The target is a DUF4304 domain-containing protein from Bacteroidota.

Target sequence: MKKHRQIFDKIKELLSEQFGSDLNEYEEGAYLSIGESEIWISVDDSELTVGYGMNHKHYHYEYDDINEAVDKFFNLLTKKKRITEFYKGKYTYKNIAEIENSNGEFKELSTSLTWLFPYWRKTRSKTEIEPSLIDYSKIEKEILQIKNYAQQ

Starting minibinder sequence: DFERAKRRFLSQFAQLIRNPDERSAAYFKRKYLAYKEKLSGEEFEELVEGLAQINPEAFEEFLRKVQ

Predicted starting complex, target first:
């Protein structure tokens, strides 16, 4: 079994324990999401994929650092996200997702555009904070075990 | 709340049309089917109307793929 699959299986075990019935499984267990959140992770023969909504990054088992995938996934789980929607009337044209870093500052996670809008027109925006799904301290030991395994 | 979820989902459809890719399409399809199952009939009809308003031709094509 390739290492990226083994890491995925370890993550699946942890998620099953922590989230129970809130863990959604698709693709015969090769695609996981949690409750109504935008967080997902998937695996195929060659890659792990870590995603947040429409934003995602692939990590090849041979050419990429699987530890980066593990870090990205657990940051999505344990950090706050800040979502800003830009709209006019009922139409959203821009969405910015940010993730909290260790300093409490929000860094860009993704930006999506659905429409190019003249910057001189009045824009309405709405910002909301998505809380962490689970405290880092609750699963720190398990995260470190998975990361240590990924380095082997 | 439904209004936030609807705005986000409609935005995601518009994004998918502008920048299509296989993984984003699969994500969107899974979310559509989850909403179809979990939302009330009235709420789901509002979602469908919103999707059609964004791009009717793209939405019809999407529906063919879902079925």

All structures and binding outcomes described here were predicted by computer, not measured in a lab.

Changing the binder's Arg23 to Lys strengthened predicted binding. On helix 2, arginine had formed salt bridges with the target's Asp44 and Glu47 and hydrogen bonds with Thr49 and His58. Lysine kept only the packing against His56 and His58, so the contacts did not explain the gain. This candidate became the reference, the best design so far and the basis for the next replacement.

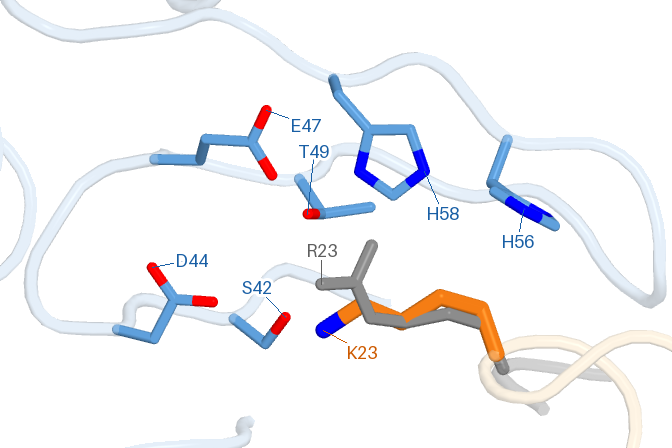
Arg23 to Lys, with the old side chain gray, the new one orange, and target residues including Asp44, Glu47, His56 and His58 blue. Each close-up shows one of several predicted models, with close polar atoms joined by dashes; only those that persist from model to model count as bonds in the text.

Arg7 to His, on helix 1, brought a decline in predicted binding. Histidine packed against and hydrogen-bonded to the target's Tyr87 and Thr92, but gave up a salt bridge to Glu85, probably because it is shorter and mostly uncharged. The binder's Ser11 and Ala14 also lost packing contacts.

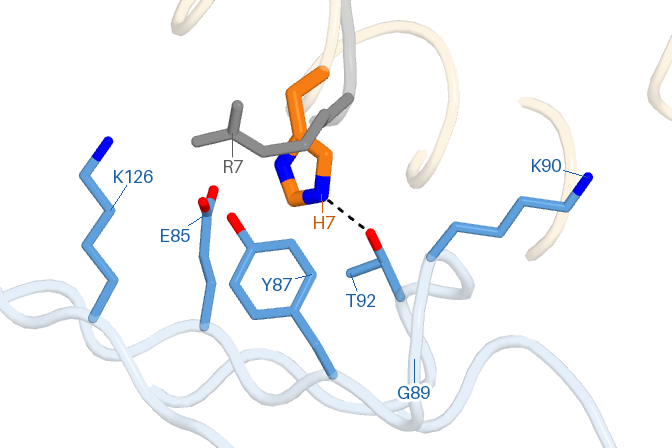
Arg7 to His, beside target Glu85, Tyr87 and Thr92.

The modelled effect of Ser24 to His was negative. Serine, on helix 2, had rested against the target's Met54. The candidate could not be placed reliably on the target, leaving histidine's contacts unknown.

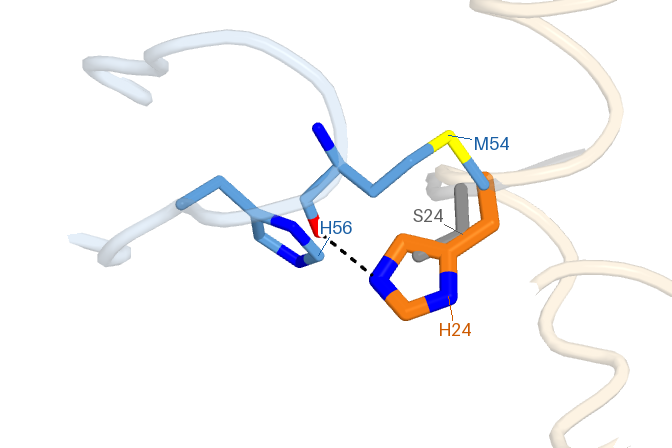
Ser24 to His, with target Met54 and His56.

With Arg8 changed to Phe, expected affinity was far lower. This helix 1 arginine had paired with the target's Glu38 and Glu130. No dependable bound structure emerged, but an uncharged ring would plausibly be a poor partner for those acids.

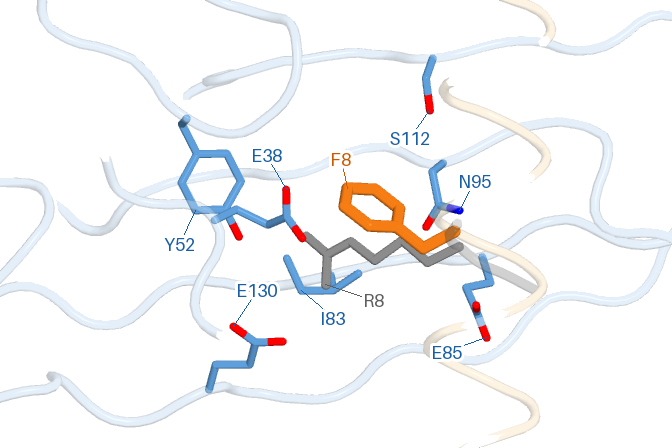
Arg8 to Phe, near target Glu38, Glu85 and Glu130.

Arg18 to Gln improved computed binding. On helix 1, arginine had hydrogen-bonded to the backbone of the target's Leu113. Glutamine kept that bond, added another to the Trp115 backbone and packed against Thr114 and Trp115, suggesting that a shorter, neutral amide fitted this stretch better. The binder's Arg8 also gained a hydrogen bond to target Asn95. The candidate became the reference.

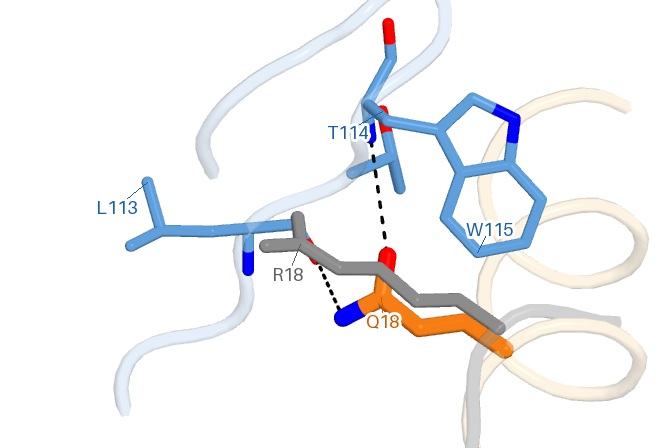
Arg18 to Gln, alongside target Leu113, Thr114 and Trp115.

Ser11 to Lys led to a steep decline in predicted binding. Serine, on helix 1, had sat against the target's Thr92 and bonded to its backbone. Lysine lost that bond, reached Lys94 and Asn95, and hydrogen-bonded to Ser112, while the binder's Arg7, Arg8 and Gln15 all lost contacts. The long, charged side chain may have crowded its neighbors.

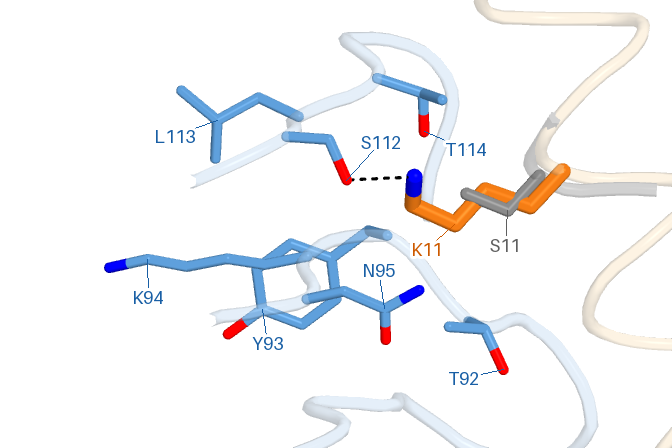
Ser11 to Lys, among target Thr92, Lys94, Asn95 and Ser112.

The computed effect of Ser24 to His, now in the reference carrying Gln18, was strongly negative. Like serine, histidine touched the target's Met54 and hydrogen-bonded to its backbone. However, the binder's Leu16 lost contact with Met54, and its Arg8 traded target Asn95 for Glu130. The ring perhaps disturbed the fit around the methionine.

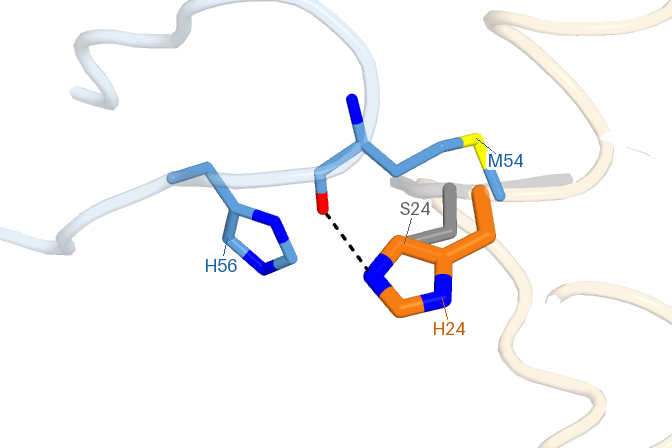
Ser24 to His, next to target Met54 and His56.

Once Gln15 to Lys was in the sequence, predicted affinity was lower. On helix 1, lysine lay against the target's Met54 and Ser112 but lacked glutamine's hydrogen bond to Ser112, and the binder's Arg8 again switched from target Asn95 to Glu130. A charge may be less welcome than an amide between these neutral residues.

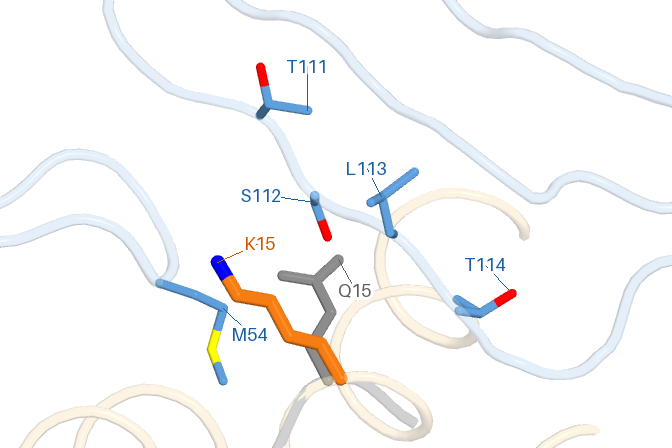
Gln15 to Lys, with target Met54 and Ser112.

Gln18 to Phe weakened modelled binding. The ring packed against the target's Trp115 but could not make glutamine's hydrogen bonds to the Leu113 and Trp115 backbone, a likely reason for the drop. The binder's Arg7 and Arg8 lost contacts too, although its Lys31 gained a salt bridge to target Glu38.

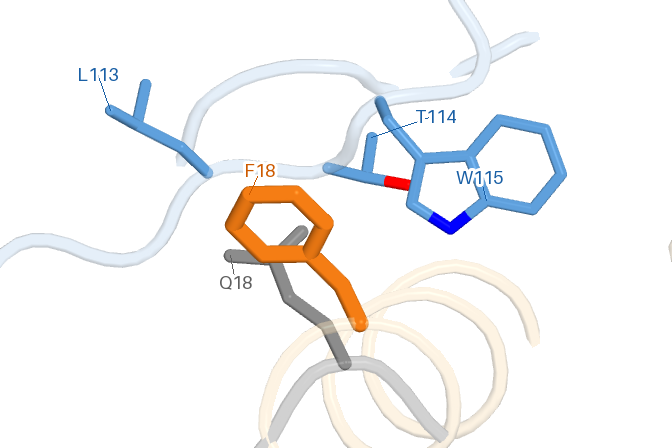
Gln18 to Phe, beside target Leu113, Thr114 and Trp115.

The next replacement was Arg7 to Ser, and the predicted outcome was a decline. Arginine had paired with the target's Glu85 and lain against Tyr87 and Lys90, whereas serine only hydrogen-bonded to Thr92. The binder's Arg8 picked up Glu85, apparently without making up the loss. As with histidine, the result suggested that position 7 benefits from length and positive charge.

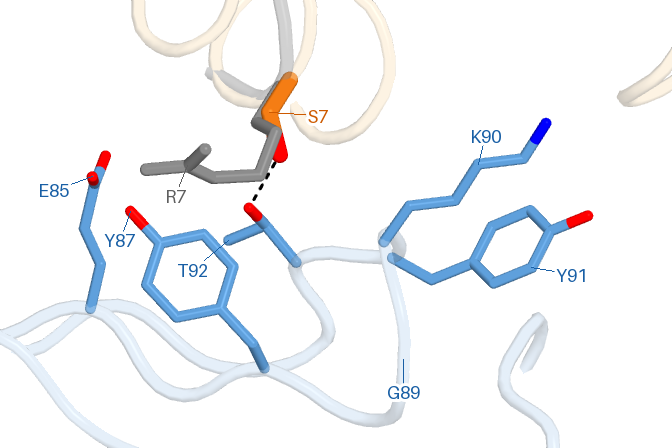
Arg7 to Ser, near target Glu85, Tyr87, Lys90 and Thr92.

The effect of Arg4 to Ala on computed binding was roughly neutral. Arginine, early in helix 1, had formed salt bridges with the target's Glu85 and Glu128, while alanine made no lasting contact. The binder's Arg8 and Gln12 also lost contacts with target Glu38. These interactions seemed to add little overall, and the reference kept Arg4.

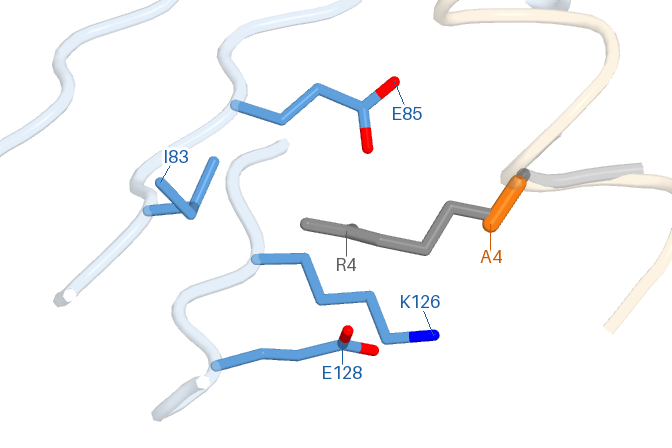
Arg4 to Ala, with target Glu85 and Glu128.

With Gln53 changed to Ala, expected affinity was about the same. A hydrogen bond from helix 3 to the target's Lys90 disappeared with nothing in its place. Such bonds can be worth little when water can satisfy both partners. The replacement was not kept.

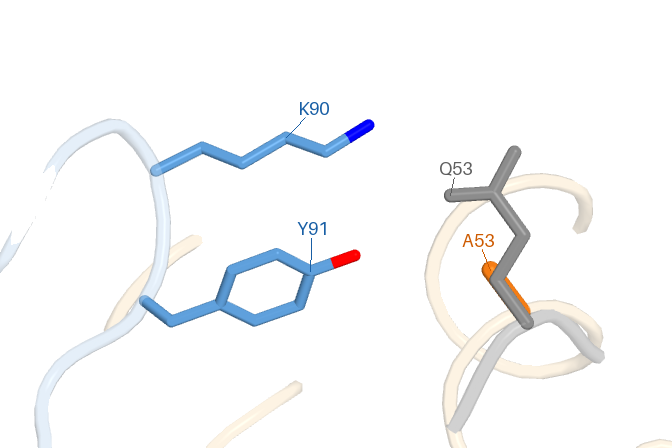
Gln53 to Ala, beside target Lys90 and Tyr91.

Arg30 to Asn greatly strengthened predicted binding. On helix 2, asparagine kept the packing against the target's Tyr26 and Tyr31 and exchanged the salt bridge with Glu27 for a hydrogen bond. Elsewhere, the binder's Arg8, Lys23 and Tyr27 gained contacts with target Glu130, Asp44 and Glu38, respectively, while some helix 1 contacts lapsed. The shorter side chain may have let helix 2 settle more comfortably. This candidate took over as the reference.

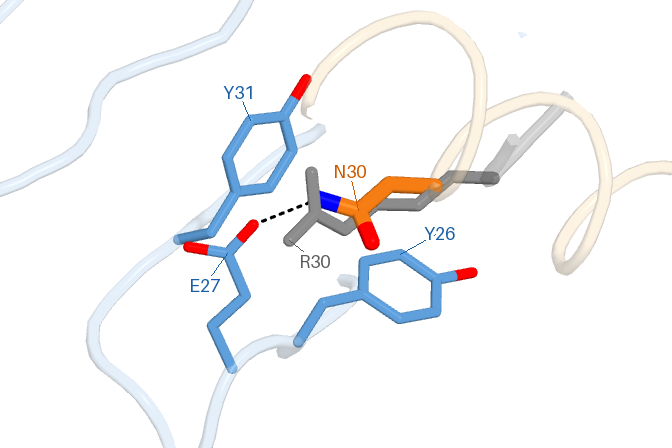
Arg30 to Asn, with target Tyr26, Glu27 and Tyr31.

Asp21 to His, in the loop before helix 2, produced essentially no change in modelled binding. A hydrogen bond to the target's His56 gave way to packing against the same residue, apparently an even trade. Asp21 stayed.

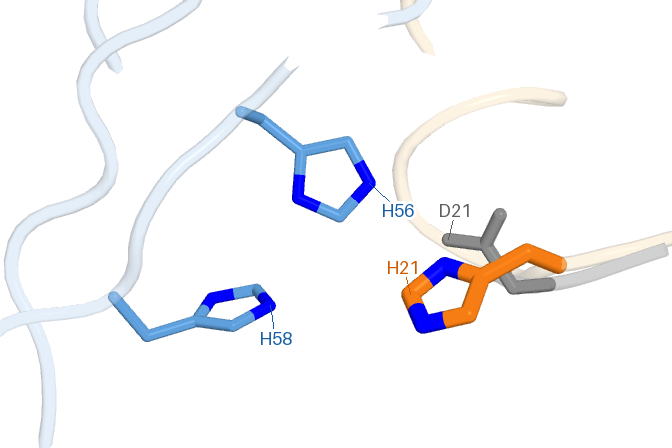
Asp21 to His, near target His56 and His58.

The predicted effect of Ser11 to Ala was about neutral. Alanine still touched the target's Thr92, though without the hydrogen bond to its backbone. Set beside the lysine result, this suggested that small size mattered more than the hydroxyl. The reference retained serine.

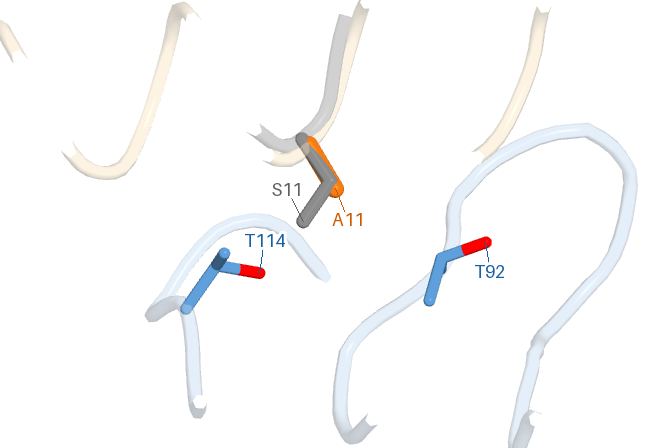
Ser11 to Ala, beside target Thr92 and Thr114.

Once Ser24 to Asn was in place, computed affinity was little changed. Asparagine stayed against the target's Met54 and added hydrogen bonds to its backbone and to His56, while the binder's Tyr27 lost its packing against target Glu38. The site seemed to accept a modest amide more readily than a histidine ring. Serine was carried forward.

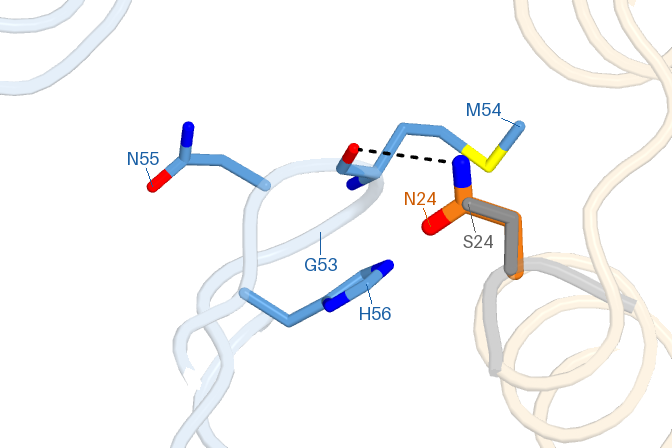
Ser24 to Asn, with target Met54 and His56.

Lys23 to Leu weakened predicted binding. Leucine preserved the packing against the target's His56 and His58 but lost the salt bridge that lysine had by now formed with Asp44. Among other shifts, the binder's Asp21 lost its hydrogen bond to target His56. Positive charge probably helped here, although charge alone could not explain lysine's advantage over arginine.

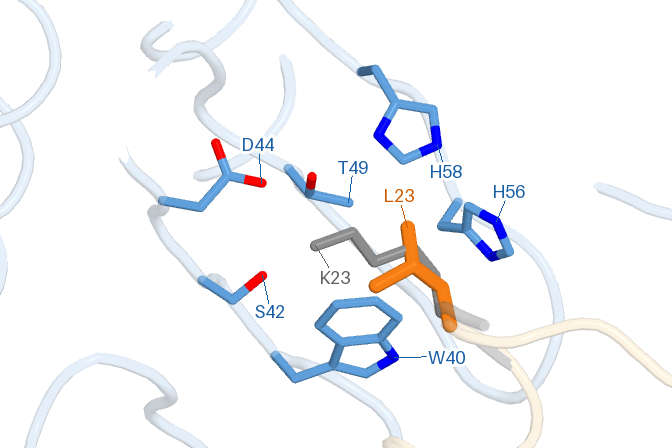
Lys23 to Leu, among target Asp44, His56 and His58.

Ala34 to Phe, on helix 2, brought an improvement in modelled binding. Alanine had only grazed the target's Tyr26, whereas phenylalanine lay against Asn24, Gly35 and Glu36. The broad ring likely covered surface that a methyl group could not reach. The candidate became the reference.

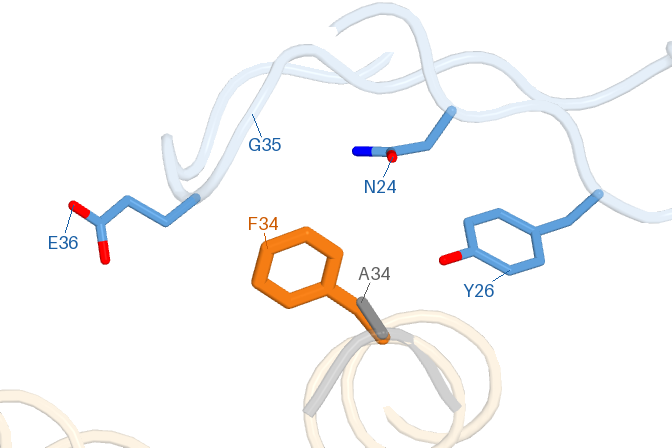
Ala34 to Phe, alongside target Asn24, Tyr26, Gly35 and Glu36.

The computed effect of Ile54 to Leu was close to neutral. On helix 3, isoleucine had touched the target's Tyr91, and leucine touched Trp115 instead. One aromatic partner seemed about as good as the other, and the reference kept isoleucine.

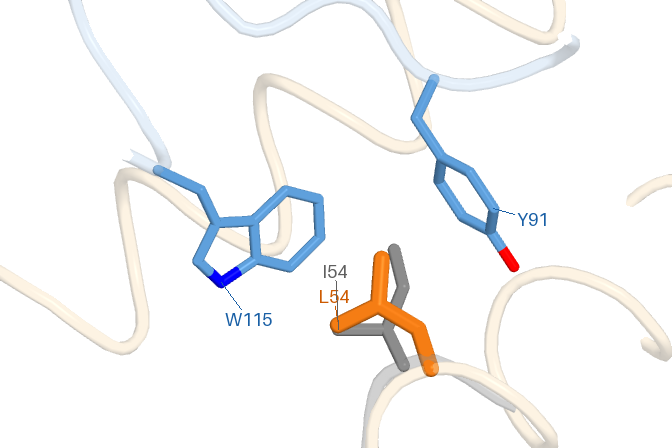
Ile54 to Leu, with target Tyr91 and Trp115.

The best design overall combined Arg23 to Lys, Arg18 to Gln, Arg30 to Asn and Ala34 to Phe. It was predicted to bind far better than the starting sequence, and its interface was modelled with confidence.

Final minibinder sequence: DFERAKRRFLSQFAQLIQNPDEKSAAYFKNKYLFYKEKLSGEEFEELVEGLAQINPEAFEEFLRKVQ

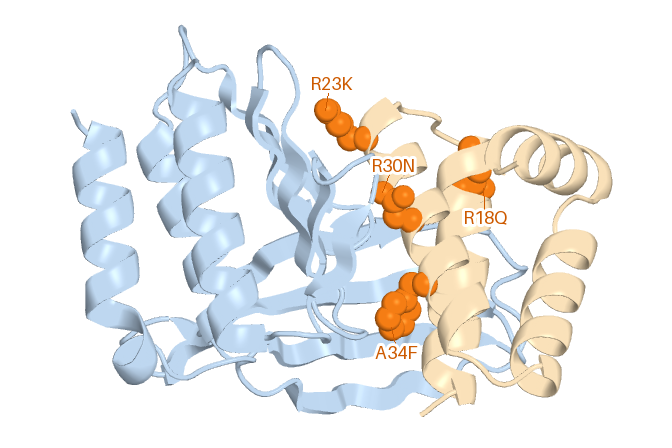
The whole final complex, with the target pale blue, the binder pale orange and the side chains that differ from the start as orange spheres.

Against this target, the predictions favored an interface carried mainly by the binder's first two helices. On helix 1, they preferred arginines at positions 7 and 8, facing target Glu85 and Glu38, and a small residue at 11 against target Thr92. Glutamine was the best of the options tried at 15 and 18, although neither figured among the final model's contacts. The binder's Gln12, Leu16 and Tyr27 gathered around target Met54, but were never varied.

On helix 2, the predictions favored lysine at 23 near target Asp44, serine or asparagine at 24 against target Met54, a short amide at 30 beside target Glu27, and an aromatic ring at 34 over target Gly35 and Glu36. Binder positions 4, 21, 53 and 54 each tolerated the one replacement tried. The changes to avoid, on this computed evidence, were removing the positive charge at 7, 8 or 23, putting lysine at 11 or 15, and placing phenylalanine at 18 or histidine at 24.